A minibinder for ribosomal RNA large subunit methyltransferase H

The target is ribosomal RNA large subunit methyltransferase H from an Oceanospirillales bacterium, or possibly one domain of it: MKIRLLTVGQKMPKWVQQTFSDYNNRLPKNQQIQLLEIAPVHRAKTMNTQKAMQIEGQNILAAIKPHEKVIIFDEHGKAVSTKYLANSIKNWQLQAQDVALIIGGADGFSQQVKEKADATWSLSQLTFPHPLVRVIVMEQIYRAYSLIANHPYHRE

The starting design is a minibinder of 86 residues: RRRYSDEAFDLFAEFLRENEDYLRDYFRDNGNDPDRFFDFFDRKFDESPGIDAIEFFRFMLDFYTYFQESRERGSLDLDEFLRRVR

The two are predicted to dock like this:
């Protein structure tokens, strides 16, 4: 079972890159998350936000592998706890189900991406700057794996 | 419950105390502008070589959460925050 994180955004600040890498390196090699960065579309004065989102959406769809379960993160999605994420990961391991976790651009997802998604999740009630979202996702994955490893029947 | 090493906590406490006027001005003048909050912490990370990135991230999140709670209360008490996370 493999988890990939597809995120719109490149050339992140050093702090973001370092923190993501540090969390990922705490996982065993066979559990480490593969990060795929998708180029953001530049929003010039003449570029419509909806058109930029459509182009980013096309690039997201092209990067998804045929057998992956697709989960997008959106602040309006289903609120999921670390325990819920841990149980989901256990089920994906049991099913040998590959997963694509997706973070959109600053303005969110095109309709085509929303229609492709098997689930839409939210990790926090707080609104975060876009560069932090990938670190929060990675931190939650790390905590979920830690929960699985420390308590096979899950701590209540 | 211990969230930080003693060295990291002392560094974070000094960081908040050195920037108290900025943080209080930001508290009064900004709604909930996460981008300005992020930019402030990102700049300070660059100025603090050798700091553990995960501990700095956790500190930033703990402080951001406290900051939002403080806006609901209408007051910001940095010493209370530091006591809470020690």
């Amino acid at each position: 079972m493999k988890i990939r994180l597809l995120t719109v955004g490149q050339k992140m600040p050093k702090w973001v890159q370092q923190t993501f890498s540090d969390y990922n390196n705490r996982l065993p090699k066979n559990q480490q998350i593969q990060l795929l960065e998708i180029a953001p579309v530049h929003r010039a004065k003449t570029m419509n936000t909806q058109k930029a989102m459509q182009i980013e959406g096309q690039n997201i769809l092209a990067a998804i592998k045929p057998h992956e379960k697709v989960i997008i993160f959106d602040e309006h999605g289903k609120a999921v706890s670390t325990k819920y994420l841990a149980n989901s990961i256990k089920n994906w391991q049991l099913q040998a189900q590959d997963v694509a976790l997706i973070i959109g651009g600053a303005d969110g997802f095109s309709q085509q991406v929303k229609e492709k998604a098997d689930a839409t999740w939210s990790l926090s009630q707080l609104t975060f700057p876009h560069p932090l979202v990938r670190v929060i996702v990675m931190e939650q994955i790390y905590r979920a794996y830690s929960l699985i490893a420390n308590h096979p029947y899950h701590r209540e | 419950r211990r969230r930080y090493s003693d060295e990291a906590f002392d560094l974070f406490a000094e960081f908040l105390r050195e920037n108290e006027d900025y943080l209080r001005d930001y508290f009064r003048d900004n709604g909930n502008d996460p981008d300005r909050f992020f930019d402030f912490f990102d700049r300070k990370f660059d100025e603090s070589p050798g700091i553990d990135a995960i501990e700095f991230f956790r500190f930033m999140l703990d402080f951001y959460t406290y900051f939002q709670e403080s806006r609901e209360r209408g007051s910001l008490d940095l010493d209370e925050f530091l006591r809470r996370v020690r």

The site joins two parts of the target chain. One runs from Pro13 along a helix bearing Trp15, Thr19 and Tyr23. The other takes in the loop from Leu126 to Pro129 and a helix bearing Leu132, Val135, Glu139 and Arg143. The binder meets this largely nonpolar surface with its second and third helices. All structures and effects on binding here are computed predictions, presumably reasonable but never measured. Each trial makes one or more swaps in the parent, the best design up to that point, and is judged against it.

Trial 1 puts serine in place of the binder's Asp35 and isoleucine in place of Phe57. The predicted interaction suffers greatly, and the variant has no reliable bound position. In the parent, Asp35 only grazes the target's Pro129, while Phe57, on the third helix, lies among the target's Trp15, Thr19, Tyr23, Leu132, Val135, Ile136 and Glu139. Losing that ring is the likelier cause, though the trial cannot separate the swaps.

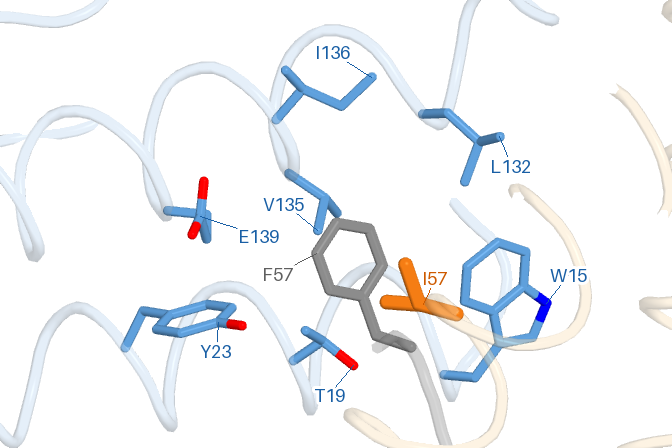
Isoleucine in place of Phe57 at the target's Trp15, Tyr23 and Leu132, with the old side chain gray, the new one orange and target residues blue. Each close-up shows one of several predicted models, with close polar atoms joined by dashes; the text goes by what most predictions agree on, which may be fewer bonds.

Trial 2 puts threonine in place of the binder's Asp42 and arginine in place of Leu61. Predicted binding improves, and this variant becomes the parent. On the second helix, Asp42 rests against the target's Pro13; threonine keeps that contact and also touches and hydrogen bonds to Trp15. On the third helix, arginine lies against the target's Phe128 as leucine does, but its charged tip adds a salt bridge to Glu139. The binder's Tyr64 also gains contact with the target's Pro129. Either swap, or both, could supply the gain.

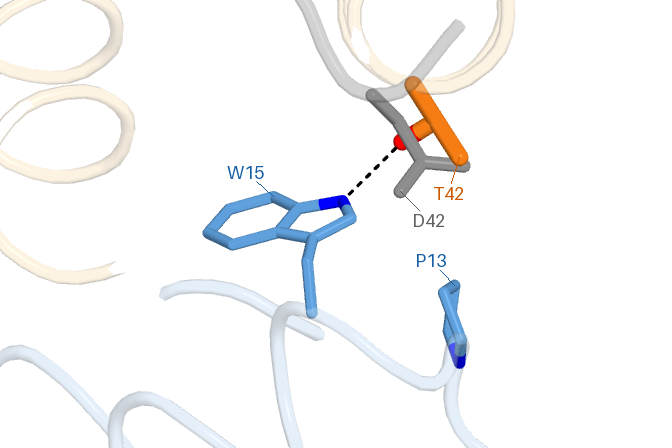
Threonine in place of Asp42, beside the target's Pro13 and Trp15.

Trial 3 puts valine in place of the binder's Phe57. Probably, this leaves the binder holding the target far less tightly, and again no dependable complex emerges. This time the swap stands alone. Valine is nonpolar but short and branched near the backbone, so it presumably cannot span the hollow between the target's helices as a phenyl ring does.

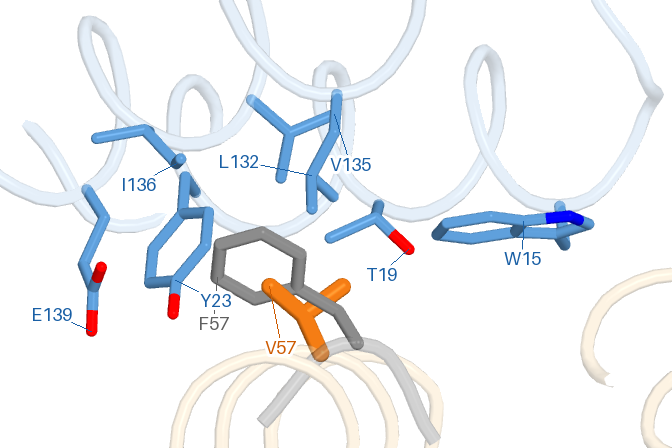
Valine in place of Phe57, with the target's Trp15, Tyr23, Leu132 and Val135.

Trial 4 puts tyrosine in place of the binder's Phe56. The modelled interaction is essentially unaffected, and the parent stays. Either ring, projecting from the third helix, lies against the target's Trp15, so there appears to be room for a hydroxyl. The binder's Arg58 also ceases to sit near the target's like-charged Arg26, with no evident benefit.

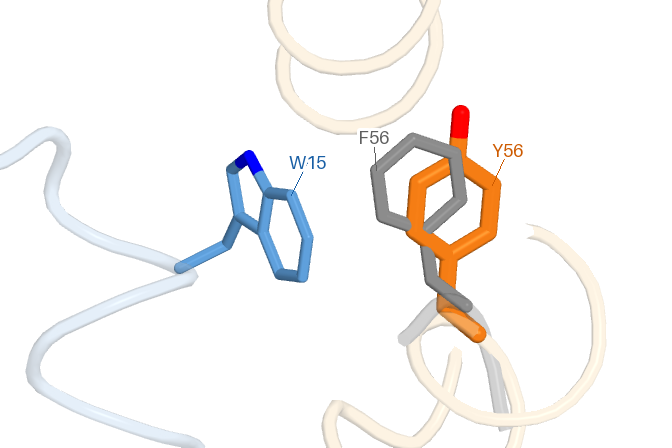
Tyrosine in place of Phe56, next to the target's Trp15.

Trial 5 puts threonine in place of the binder's Phe57. Computed binding worsens, and the swap is dropped. Threonine still touches the target's Trp15, Thr19 and Val135, but gives up Tyr23, Leu132, Ile136 and Glu139. It also hydrogen bonds to the target's Thr19, which may be why it fares less badly than the similarly sized valine. The bond does not seem to make up for the missing ring.

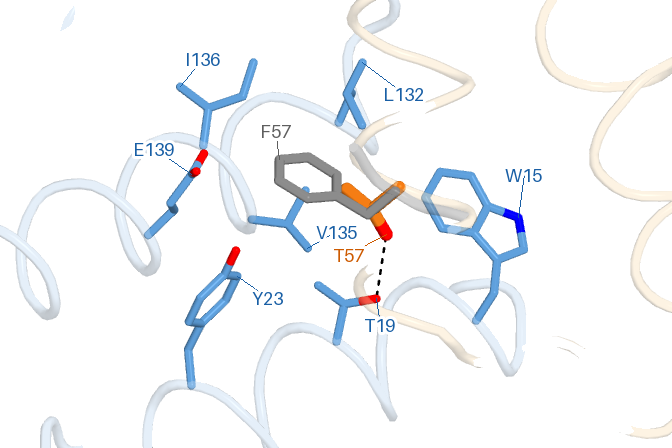
Threonine in place of Phe57, with the target's Trp15, Thr19, Tyr23 and Val135.

Trial 6 puts tyrosine in place of the binder's Phe38. The variant is expected to bind less tightly and is set aside. From the second helix, both rings touch the target's Pro13, Trp15, Val16, Pro129, Pro131 and Leu132, so the contacts alone do not explain the loss. A plausible reason is that a hydroxyl among these largely nonpolar side chains sheds water without finding a new partner.

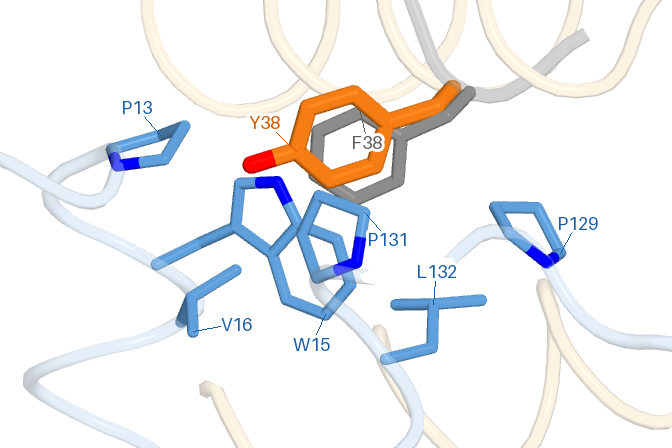
Tyrosine in place of Phe38, among the target's Pro13, Trp15, Pro131 and Leu132.

Trial 7 puts lysine in place of the binder's Phe45. The predicted interaction benefits, and the swap is carried forward. Both side chains reach from the second helix to the target's Trp15. Lysine may suit a partly exposed spot, since its hydrocarbon stem can lie on the indole while its charge stays in water. The binder's Arg58 again parts from the target's Arg26, but that also happens in variants that do not improve, so it is a weak explanation.

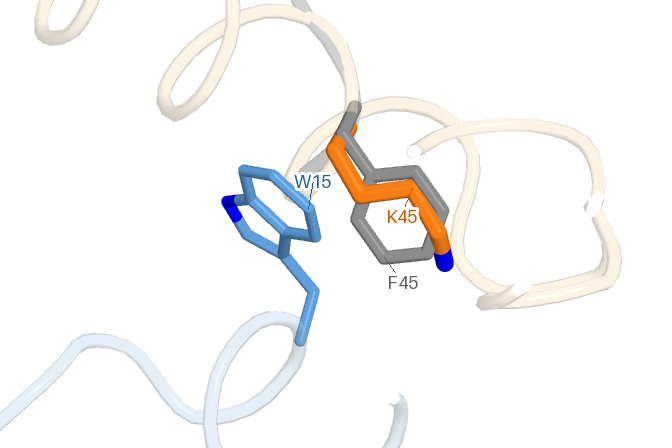
Lysine in place of Phe45, against the target's Trp15.

Trial 8 puts histidine in place of the binder's Phe38 and lysine in place of Thr42. Modelled binding worsens sharply, and neither swap is kept. Histidine, smaller and more polar than phenylalanine, retains the target's Pro129, Pro131 and Leu132 but loses Pro13, Trp15 and Val16. Lysine touches only the target's Pro13, forfeiting the hydrogen bond and packing with Trp15. Both positions thus let go of the tryptophan, and their shares of the loss are unknown.

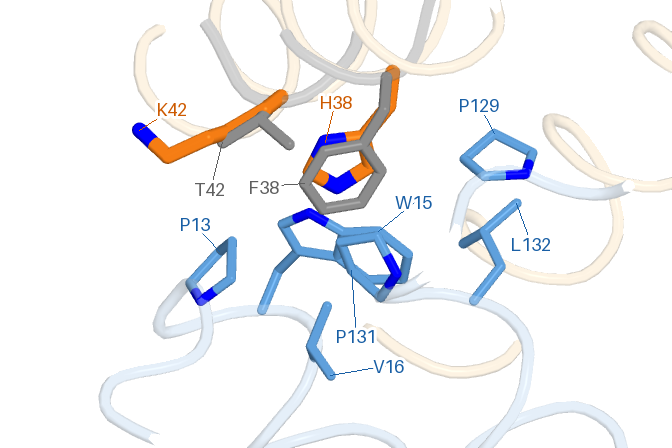
Histidine in place of Phe38 and lysine in place of Thr42, near the target's Pro13, Trp15 and Pro131.

Trial 9 puts isoleucine in place of the binder's Thr65. Probably, this leaves the binder gripping the target much more weakly, so the parent stands. Threonine, on the third helix, rests on the target's Leu126, whereas isoleucine merely brushes Glu139 and Arg143 as the whole binder shifts. The binder's Pro34 loses the target's Pro129, and its Phe38 loses Pro13 and Trp15. The larger side chain may not fit the original arrangement.

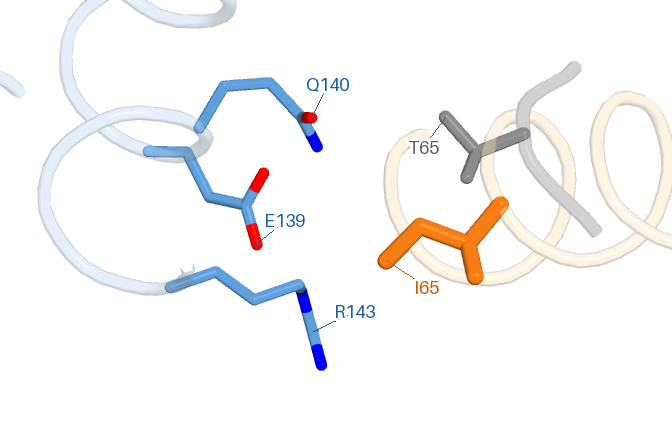
Isoleucine in place of Thr65, with the old binder laid onto the new pose, near the target's Glu139, Gln140 and Arg143.

Trial 10 puts isoleucine in place of the binder's Phe56. The computed interaction suffers, and the swap is discarded. Isoleucine still touches the target's Trp15, and the binder's Ala53 now does too, but its Thr42 and Lys45 no longer pack there. A new hydrogen bond from the binder's Asp35 to the backbone of the target's His130 is not enough to compensate. Since tyrosine is tolerated, a flat ring at position 56 may help seat the tryptophan against its other partners.

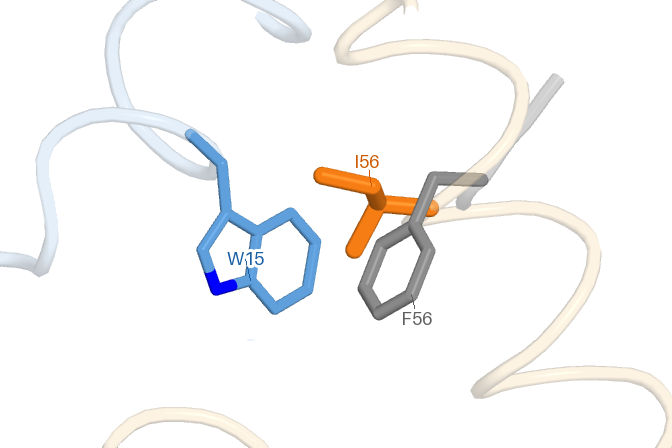
Isoleucine in place of Phe56, beside the target's Trp15.

Trial 11 puts serine in place of the binder's Thr42 and leucine in place of Phe59. Predicted binding holds, and the parent is retained. Serine, lacking threonine's methyl group, loses the target's Pro13 but still touches and hydrogen bonds to Trp15. Neither residue at position 59, on the third helix, makes lasting contact with the target.

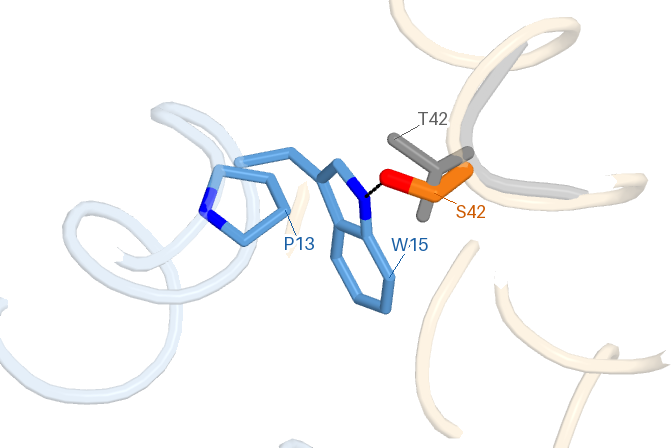
Serine in place of Thr42, with the target's Pro13 and Trp15.

Trial 12 puts serine in place of the binder's Thr42 and glutamate in place of Asp79. The variant is expected to bind about as tightly as the parent, which stays. Position 79, on the fourth helix, has no regular target partner before or after. Serine here keeps only the hydrogen bond to the target's Trp15, suggesting that the hydroxyl matters more than the packing around it.

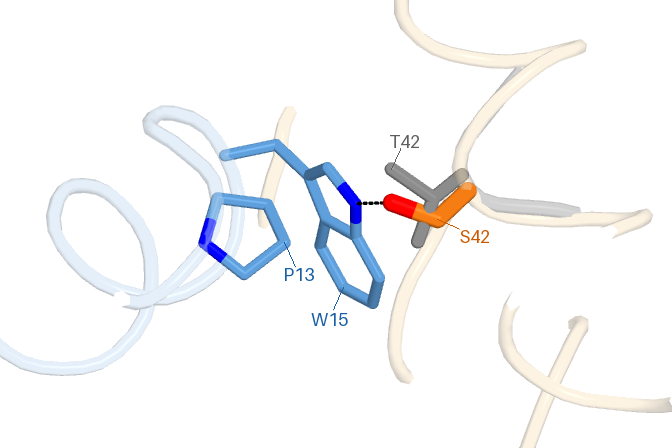
Serine in place of Thr42, near the target's Pro13 and Trp15.

Trial 13 puts methionine in place of the binder's Phe38 and glycine in place of Ala53. The modelled interaction is about the same, and neither swap is adopted. Glycine, on the third helix, gives up packing against the target's Gln18 and Thr19 but preserves a backbone hydrogen bond to Thr19. The binder's Asp52 is no longer close to the target's like-charged Asp22, which could offset some loss. Methionine keeps the target's Pro129, Pro131 and Leu132 and loses Pro13, Trp15 and Val16, just as histidine does. Nonpolar character may therefore count for more than reach, though both variants carry another swap.

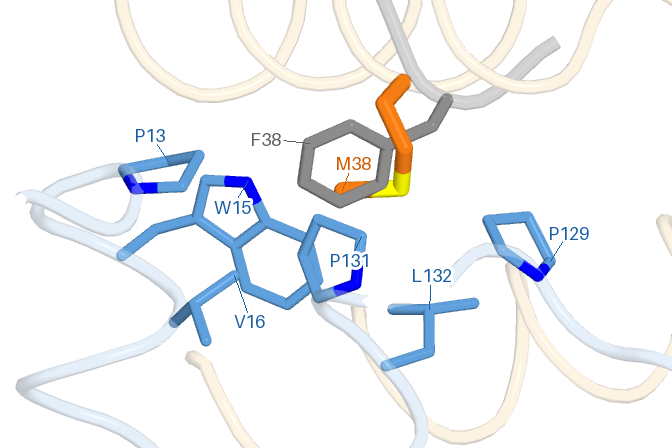
Methionine in place of Phe38, with the target's Trp15, Pro129, Pro131 and Leu132.

Trial 14 puts leucine in place of the binder's Tyr26. Computed binding improves, and the variant becomes the parent. Neither residue, on the first helix, is in sustained contact with the target, so the contacts offer no explanation. An effect on how the binder's own helices fit together is conceivable.

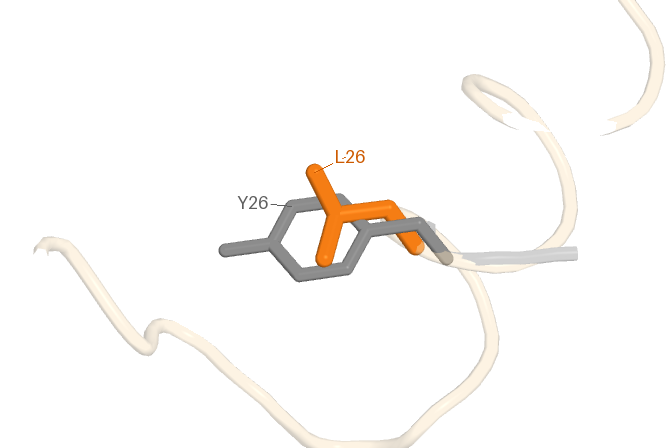
Leucine in place of Tyr26, with no target residue close enough to draw.

Trial 15 puts phenylalanine in place of the binder's Lys45, restoring the starting residue. Probably, this leaves the binder attached less tightly, and lysine stays. Both residues touch the target's Trp15, but the variant lacks the parent's salt bridge from the binder's Arg58 to the target's Glu156. Relief of the repulsion between the binder's Asp52 and the target's Asp22 does not rescue it. The preference for lysine thus appears in both directions.

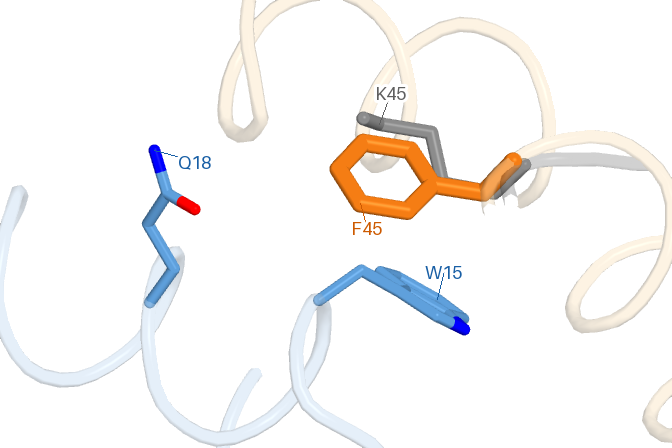
Phenylalanine in place of Lys45, near the target's Trp15 and Gln18.

Trial 16 puts phenylalanine in place of the binder's Arg3 and glutamate in place of Phe38. The predicted interaction suffers badly, and both swaps are dropped. Position 3, in a loop, never settles on the target. Glutamate keeps only the target's Pro129 and Pro131, while the binder's Phe57 loses the target's Leu132 and its Arg58 loses the bridge to Glu156. A charge in this nonpolar patch is the likely cause, although it is not tested alone.

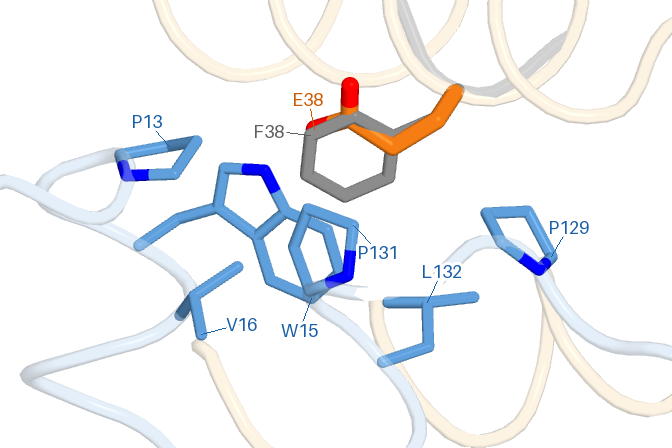
Glutamate in place of Phe38, with the target's Trp15, Pro129, Pro131 and Leu132.

The best design overall comes from trial 14 and carries Leu26, Thr42, Lys45 and Arg61. It is predicted to bind far better than the starting design, with a confidently modelled interface: RRRYSDEAFDLFAEFLRENEDYLRDLFRDNGNDPDRFFDFFTRKKDESPGIDAIEFFRFMRDFYTYFQESRERGSLDLDEFLRRVR

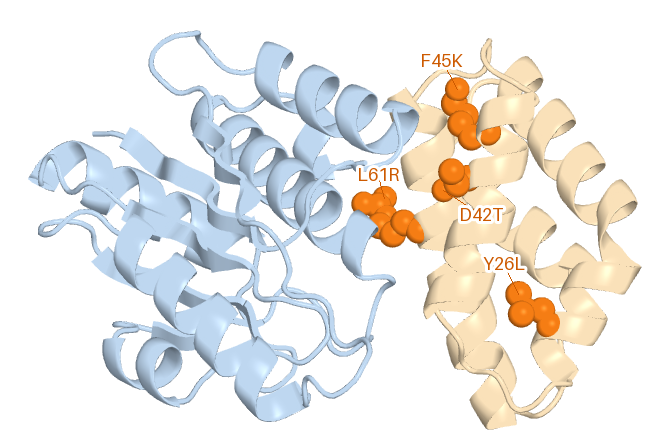
The whole final complex, with the target pale blue, the binder pale orange and side chains that differ from the start as orange spheres.

The predictions favor a binder with two nonpolar anchors. Position 57 calls for phenylalanine between the target's Trp15, Tyr23 and Val135. Position 38 favors phenylalanine against the target's Pro129, Pro131 and Leu132, with methionine a possible substitute. Around the target's Trp15, they favor an aromatic ring at binder position 56, a small hydroxyl-bearing residue at 42 and lysine over phenylalanine at 45. Binder arginines at 58 and 61 pair with the target's Glu156 and Glu139, though neither is tested alone. The binder's Tyr64 and Thr65 cover the target loop from Leu126 to Pro129, and leucine is preferred to tyrosine at binder position 26. The choices to avoid, by these predictions, are smaller branched side chains at 57, polar or charged groups at 38, and isoleucine at 56 or 65.